Shaping a nanobody against a bacterial HIT family protein

The surface that this nanobody covers on its target, a bacterial HIT family protein, is made mostly of loops, with a few residues from strands and a helix. It mixes histidines and other polar groups with nonpolar leucine, isoleucine and proline side chains.

Target sequence: MPAWSHPERWQALCSGEACPICRRKQPLDVVARLEASWLTMQEHAAVRGYACLVARTHAVDLHDLPPDEAAAFMRDAQRVSRVLAEATGAVKMNYEIHGNTLPHLHMHFYPRFAGDAFEGVPIDPLSIPGYVYERGEFAALRDAVVRGLG

Starting nanobody: DVQLVESGGGLVQPGGSLRLSCAASGFTSSIKQMGWFRQAPGKEREFIGAIITSNGSTFYAVSVKGRFTISRDNSKNTLYLQMNSLRPEDTAVYYCAAVSGPDGLPGSFFDYWGQGTLVTVSS

Co-folded model of the target and the binder:
Amino acid sequence: MPAWSHPERWQALCSGEACPICRRKQPLDVVARLEASWLTMQEHAAVRGYACLVARTHAVDLHDLPPDEAAAFMRDAQRVSRVLAEATGAVKMNYEIHGNTLPHLHMHFYPRFAGDAFEGVPIDPLSIPGYVYERGEFAALRDAVVRGLG
Amino acid sequence: DVQLVESGGGLVQPGGSLRLSCAASGFTSSIKQMGWFRQAPGKEREFIGAIITSNGSTFYAVSVKGRFTISRDNSKNTLYLQMNSLRPEDTAVYYCAAVSGPDGLPGSFFDYWGQGTLVTVSS
Repeated sequence: MPAWSHPERWQALCSGEACPICRRKQPLDVVARLEASWLTMQEHAAVRGYACLVARTHAVDLHDLPPDEAAAFMRDAQRVSRVLAEATGAVKMNYEIHGNTLPHLHMHFYPRFAGDAFEGVPIDPLSIPGYVYERGEFAALRDAVVRGLG
Repeated sequence: DVQLVESGGGLVQPGGSLRLSCAASGFTSSIKQMGWFRQAPGKEREFIGAIITSNGSTFYAVSVKGRFTISRDNSKNTLYLQMNSLRPEDTAVYYCAAVSGPDGLPGSFFDYWGQGTLVTVSS
């Protein structure tokens, strides 16, 4: 059931009034604060090295950010992409911006690997059980990413 | 919104069994995956296992493989964790979590979390 099937709830999410990020004043699992964003990572994720970049400004769509903030967000994304690719050894990075469930601007980073479950096509993260990090693996990766962001 | 409420925690002897429940309410039709986590005092949150709602596929962390079983009652929107052969190191607060979609809460594969239920394994 998509969020916009409930117009009053959808409007409250879009305005930020019902937005859990805005109410908490940050997303869960923040590993770094960047120029215009927070970077988040979780121990259970769709793929190894998944990360999510969350805009600090509550904006529904990319065009809702003031131009300088949109540029800063993209600079943050560029930095994260480089660091994450280096830390994971990914052969390609996939980037997705949706917001159909939570209309607070965020970008998903999906590192891609030779032989991965969706090799050659867009990932469907909800059709697989996800990646379970081994003991110590997540912390080491998270720390490498944080170090790389400097 | 989705709300998750865990129950069934308590004191159990080593080698014993316990079944946890997690009742989901609200916009539950949006839930794509549900799972269990635990956190012992002073330690990081540890993934236990999850189930995909569309096909019932389950998977487990190595630490609990063979001892814990996840199941779900779709008609009641209830997730279960059957814990067998319990050990003192299984003592923790156990959390239920859910994924509503790839664009759920940013920064989390699991968008929704319960308040937790305490499991103590001790003589």

Residues are numbered sequentially along each chain, not by an antibody scheme. Every structure and outcome here reflects a computational model's view of the interface, and none comes from an experiment.

At the start, all three binding loops (CDR1, CDR2 and CDR3) and part of the framework meet the target. Several binder phenylalanines gather around target His44, and binder Asp103 lies against the target loop from His98 to Thr101. Each mutant is compared with its parent, the best design up to that point.

The swap S57E, in CDR2, is expected to enhance affinity. Ser57 has no consistent partner, whereas the longer Glu57 reaches target Pro129. Elsewhere, binder Gln33 gains a hydrogen bond to the backbone of target Leu126, and binder Phe59 meets target Gly130, suggesting a closer fit along this loop. Glu57 is carried forward.

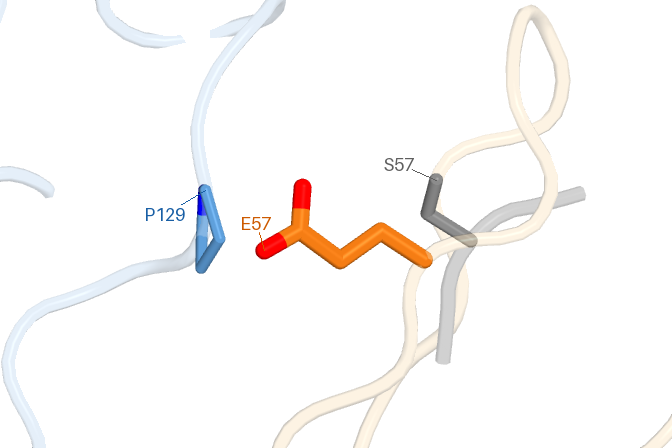
S57E beside target Pro129, with the old side chain in gray, the new one in orange and the target in blue. Only one of the repeated predictions is pictured each time, with dashes for its possible hydrogen bonds; the discussion ignores those that don't recur across predictions.

With F109Y, in CDR3, predicted binding is weaker. The parent's Phe109 rests on target Leu126, and tyrosine keeps that contact while adding target His44, Ala45 and Ala46. The extra contacts do not explain the loss, though the new hydroxyl may be partly buried without a hydrogen-bond partner. Phe109 stays.

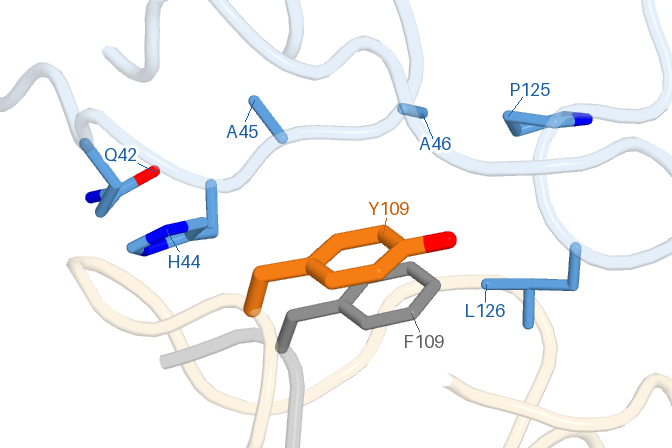
F109Y with target His44, Ala45, Ala46 and Leu126.

Pairing I52Q with E57D in CDR2 lowers predicted affinity. In the parent, Ile52 lies across target Ser127, Ile128 and Pro129, and Glu57 also touches that proline. The mutant cannot be placed reliably, so its contacts are unknown. One swap makes a nonpolar contact residue polar and the other shortens a side chain; either could be responsible, and neither is kept.

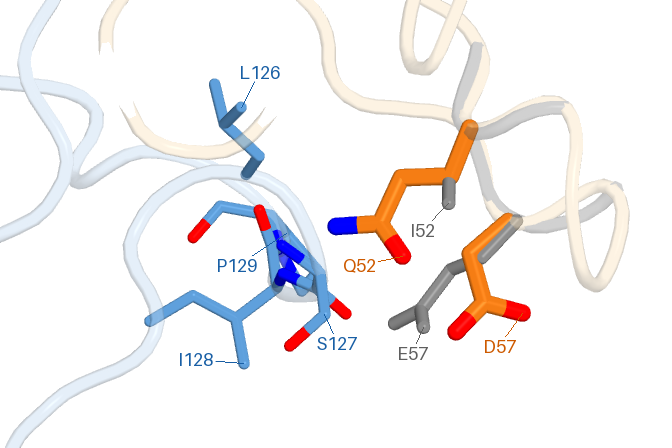
I52Q and E57D, overlaid on the parent's pose, beside target Leu126 to Pro129.

On its own, E57D is expected to reduce affinity. Again no dependable binding arrangement emerges. Aspartate keeps the charge of glutamate but is one methylene shorter, and serine is shorter still, so reaching target Pro129 probably matters more than simply carrying a negative charge. The parent retains Glu57.

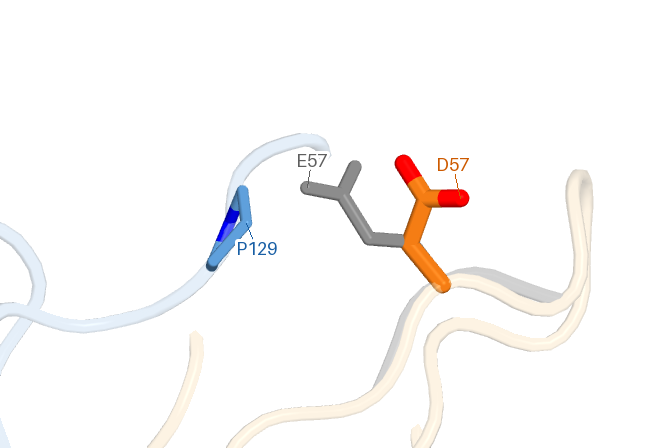
E57D, overlaid on the parent's pose, with target Pro129.

When CDR3 receives D103Q, the modelled interaction gets weaker. Asp103 sits against target His98 and hydrogen-bonds to target Thr101 and the backbone of Asn100, while the mutant's placement is uncertain. A short carboxylate is a good acceptor for backbone amides and hydroxyls, and the longer, neutral glutamine may suit this loop less well. The swap is dropped.

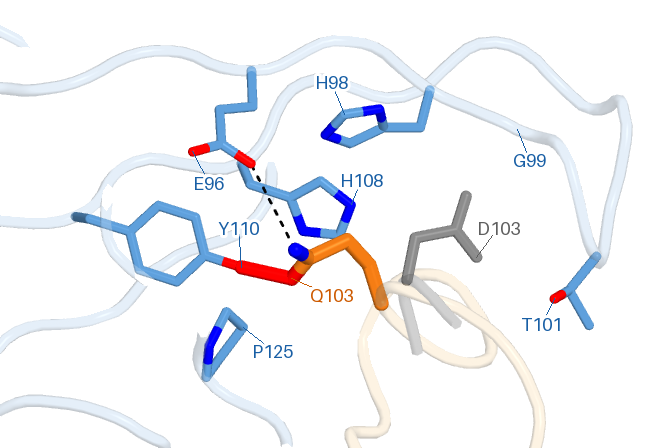
D103Q among target residues including His98, Gly99, Thr101 and His108.

For G101S, also in CDR3, predicted affinity is higher. Gly101 only grazes target Thr101 and Leu126, but serine forms a hydrogen bond with that threonine. It seems to supply a polar partner at little cost in space, and Ser101 joins Glu57 in the parent.

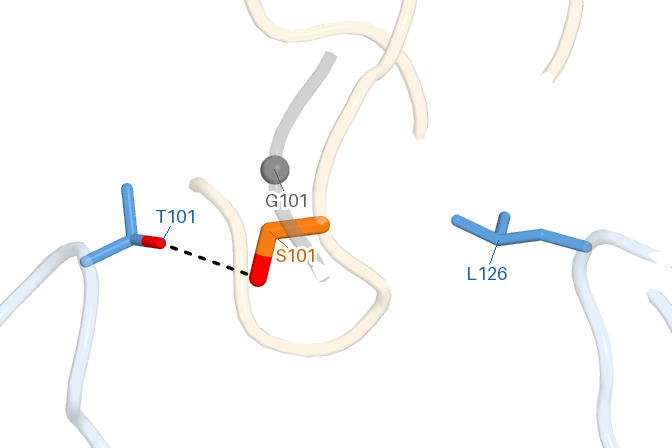
G101S with target Thr101 and Leu126.

A mutant combining K32A in CDR1 with P102M and G104T in CDR3 has weaker predicted binding. Ala32 still touches target Leu126, as the lysine does, and position 104 remains at the fringe of contact. Pro102, however, lies on target Pro125 and Leu126, whereas Met102 meets target Pro2 instead, and binder Pro106 loses target Val54. Removing a rigid proline may reshape CDR3, but the three effects cannot be separated. All are discarded.

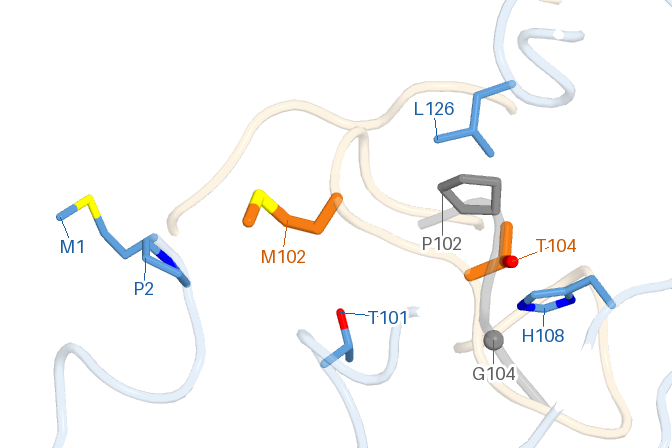
P102M and G104T, with the parent overlaid on the mutant's pose, near target Pro2, Thr101, His108 and Leu126.

Together, T53V in CDR2 and L105E and P106I in CDR3 are expected to reduce affinity. Position 53 makes no lasting contact in either form. Glu105 trades the leucine's packing on target Pro20 and Leu102 for a salt bridge with target Arg24. Ile106 keeps the proline's target neighbors, Ile21, Val54, Leu102 and His106, and adds Cys52. These contacts give no clear cause, although an exposed salt bridge may not repay lost packing and loop rigidity. The parent is unchanged.

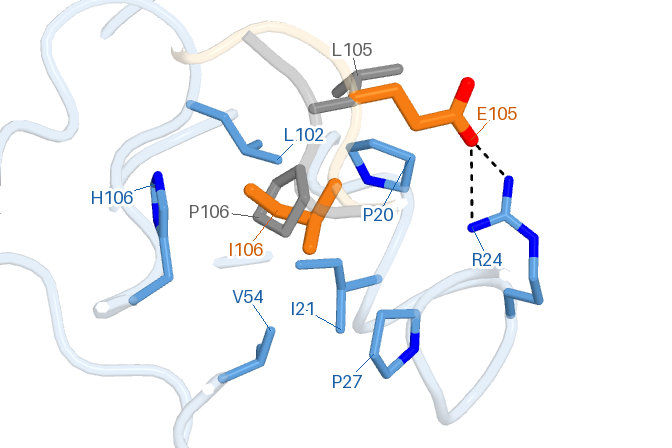
P106I and L105E with target Pro20, Ile21, Arg24, Val54, Leu102 and His106.

Predicted affinity is lower with the CDR3 swap S101N. Like serine, asparagine hydrogen-bonds to target Thr101, and it also presses against that residue. No lost contact accounts for the result; perhaps the larger amide fits less comfortably than a hydroxyl. Ser101 remains.

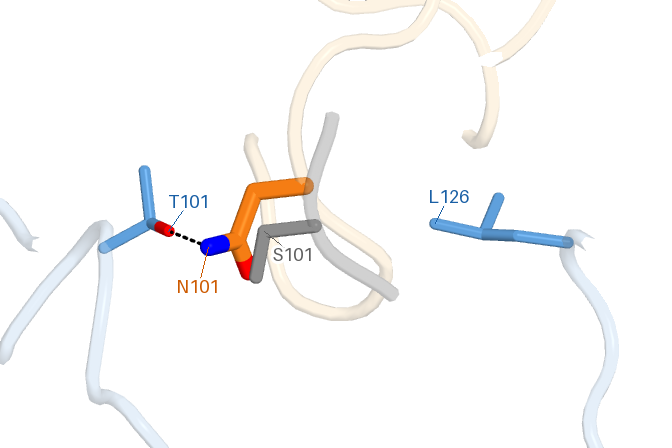
S101N with target Thr101 and Leu126.

The combination of I52L in CDR2 with S101K and P106G in CDR3 makes the modelled interaction much weaker. The mutant has no reliable position on the target, and each swap alters a working contact: Ile52 on target Ser127 to Pro129, Ser101 on target Thr101, and Pro106 in the largely nonpolar patch around target Val54 and Leu102. Glycine would leave that patch unfilled and loosen CDR3, but the reshaped side chain at 52 or the long lysine could also contribute. None is retained.

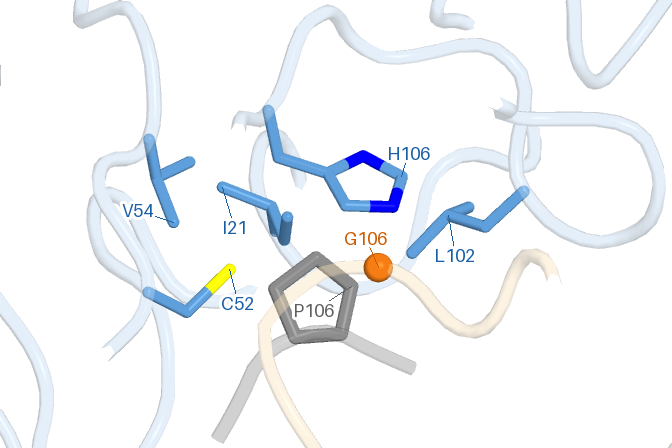
P106G with target Ile21, Cys52, Val54, Leu102 and His106.

With F59Y in CDR2 and G104S and L105Q in CDR3, predicted binding is stronger. Phe59 lies against target His44, Pro129 and Gly130. Tyr59 keeps the latter two contacts, adds target Val132, and hydrogen-bonds to His44 and the Gly130 backbone. Ser104, like the glycine, makes only glancing contact, and Gln105 merely brushes target Pro20 and Leu102, where leucine packs. The tyrosine hydroxyl is a plausible source of the gain, though it is not tested alone. All three swaps enter the parent.

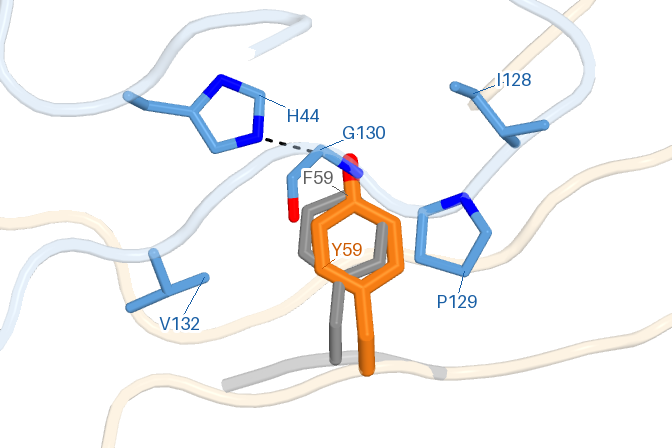
F59Y with target His44, Ile128, Pro129, Gly130 and Val132.

Introducing Q33L in CDR1 and S100T in CDR3 is expected to reduce affinity sharply. Gln33 hydrogen-bonds to the backbone of target Leu126 and Ile128, which a leucine side chain cannot do, and Leu33 leans on target Pro129 instead. Binder Glu57 loses that proline, and binder Tyr59 loses its hold on target Gly130. Position 100 just skims target Leu126 either way, so suspicion falls mainly on the missing amide, without proof. Both swaps are rejected.

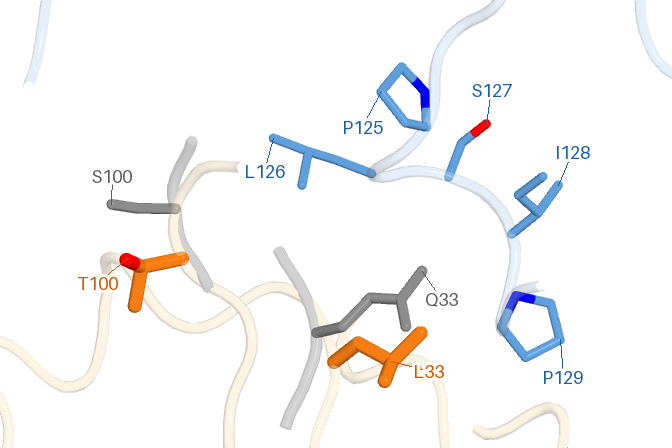
Q33L and S100T along target Pro125 to Pro129.

The CDR3 mutant carrying S101Y, D103E and S108Y has lower predicted affinity. Tyr101 rests on target Leu126 and gives up the hydrogen bond to target Thr101. In this parent, Asp103 bonds to target His106 and His108 and the backbone of Gly99 and Asn100, but Glu103 hardly engages the site despite its identical charge. Tyr108, replacing a serine with little contact, gains target Leu28 and Gln42 and a hydrogen bond to Asp29. Those gains apparently fail to offset the losses, which include packing by binder Phe47 and Val99. The parent stands.

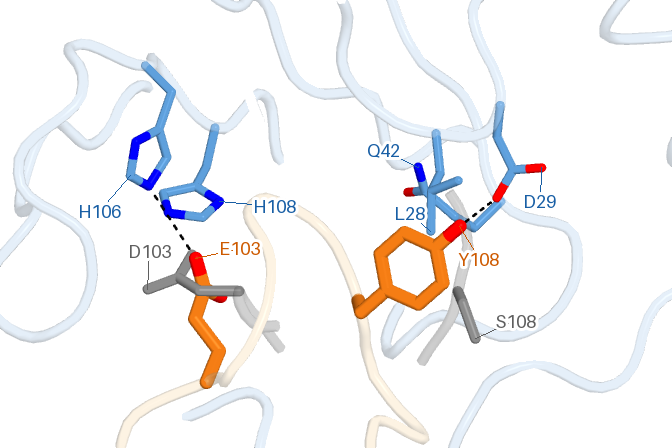
D103E and S108Y, with the parent overlaid on the mutant's pose, near target Leu28, Asp29, Gln42, His106 and His108.

When I52V in CDR2 accompanies S108P in CDR3, the modelled interaction gets stronger. Val52 preserves the isoleucine's contacts with target Ser127 to Pro129. Ser108 scarcely reaches target Gln42, whereas Pro108 settles on target Leu28. Binder Gln105 now hydrogen-bonds to target Gln42 and the His44 backbone, although binder Phe47 loses target Val132 and binder Pro106 loses target Ile21. Proline may hold CDR3 in a shape that positions Gln105, but valine could share the credit. Both are carried forward.

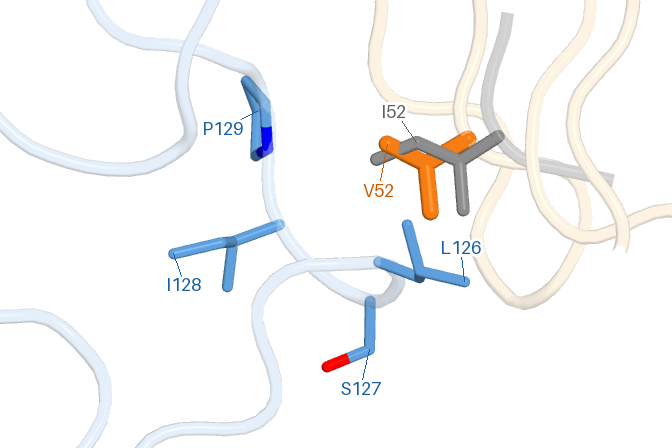
I52V beside target Leu126, Ser127, Ile128 and Pro129.

For Y59T in CDR2 with P102L and D103T in CDR3, predicted binding is far weaker. The mutant's contacts cannot be assigned with confidence. Threonine lacks the ring and reach that Tyr59 uses between target His44 and Val132, and also the carboxylate with which Asp103 engages target His106 and His108. Pro102 makes little contact in this parent but may shape the loop. Any of these losses could matter, and the mutant is set aside.

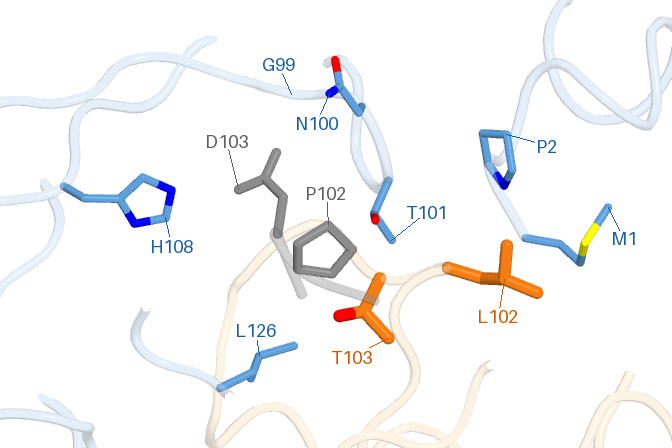
D103T and P102L, overlaid on the parent's pose, near target Gly99, Asn100, Thr101, His108 and Leu126.

Combining V99F, D103K and F109L in CDR3 gives much lower predicted affinity. Phe99 touches target Leu126 just as valine does. Lys103 exchanges the aspartate's network for contacts that include a salt bridge to target Glu96 and a hydrogen bond to the Ile123 backbone. Leu109 loses the phenylalanine's packing on target His44 and Leu126, and binder Gln105 lets go of target Gln42 and His44. A new salt bridge appears to be poor compensation for so much disruption, and no swap is kept.

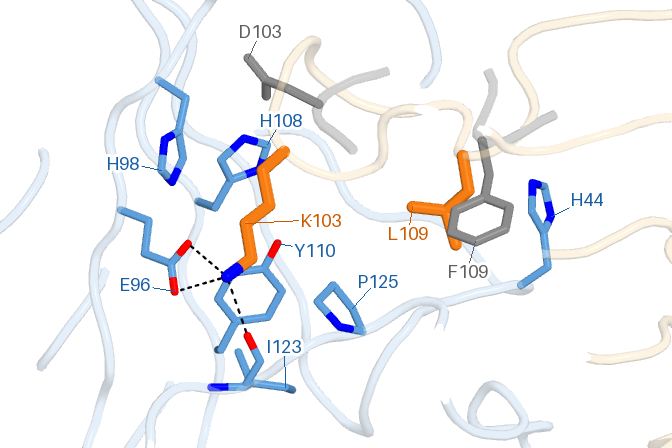
D103K and F109L with target His44, Glu96, His98, His108, Ile123 and Pro125.

The swaps F27K, Y59L and F110L, one in each CDR, are expected to reduce affinity greatly. Lys27 keeps the contact with target Met1. Leu59 still lies along target Pro129 to Val132, but neither it nor Leu110 holds target His44 as the aromatic residues do. Binder Gln105 also loses its bonds to target Gln42 and His44. Uncovering His44 is a likely cause, apparently outweighing new contacts by binder Gln33 and Phe47. The parent is retained.

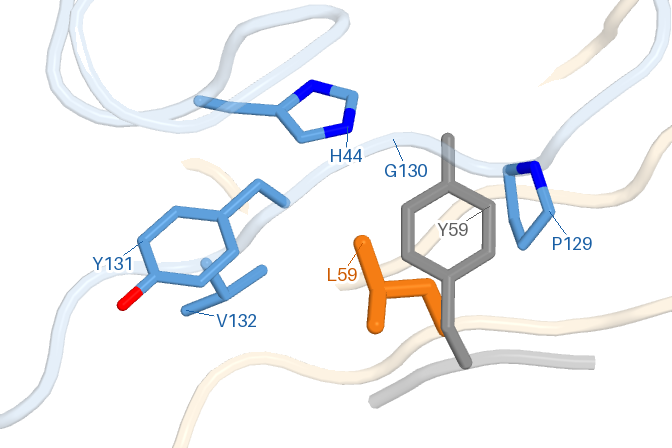
Y59L with target His44 and Pro129 to Val132.

The best design overall thus carries I52V, S57E, F59Y, G101S, G104S, L105Q and S108P. Its predicted binding is far stronger than that of the starting nanobody, and its interface is modelled with confidence.

Final nanobody: DVQLVESGGGLVQPGGSLRLSCAASGFTSSIKQMGWFRQAPGKEREFIGAIVTSNGETYYAVSVKGRFTISRDNSKNTLYLQMNSLRPEDTAVYYCAAVSSPDSQPGPFFDYWGQGTLVTVSS

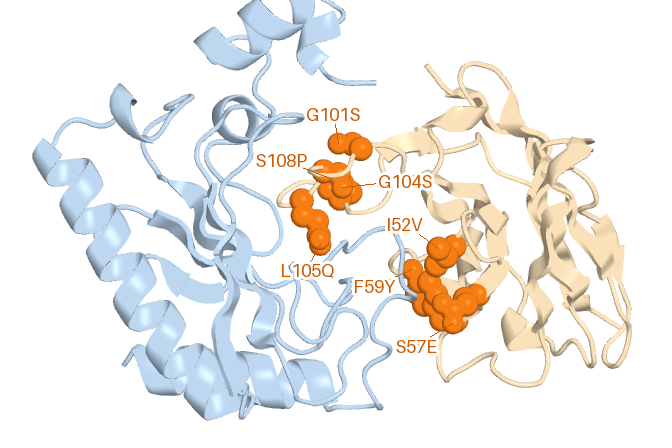
The final complex, with the target in pale blue, the binder in pale orange and the side chains that differ from the start as orange spheres.

The predictions favor a binder that serves three regions of this target. Along the target loop from Leu126 to Val132, they favor an amide at binder position 33 to bond with the backbone, a branched nonpolar valine or isoleucine at 52, and the reach of glutamate at 57. Around target His44, they favor aromatic rings: binder Phe47, Phe109 and Phe110, together with Tyr59, which adds a hydrogen bond.

In the region lined by target Gln42, Gly99 to Leu102, His106 and His108, they favor a closely fitted CDR3. This means a small hydroxyl at binder position 101, aspartate at 103, a hydrogen-bonding glutamine at 105, and prolines at 106 and 108 against nonpolar patches. The preferences at 57, 101, 103 and 109 have support from single swaps, while the others are inferred from contacts and combined mutants.

The changes to avoid, as modelled, are replacing binder Asp103, shortening Glu57, enlarging Ser101, adding a hydroxyl to Phe109, making position 33 nonpolar, and removing CDR3 prolines or the rings around target His44. Additional contacts alone do not ensure higher predicted affinity, especially when they come at the expense of existing hydrogen bonds.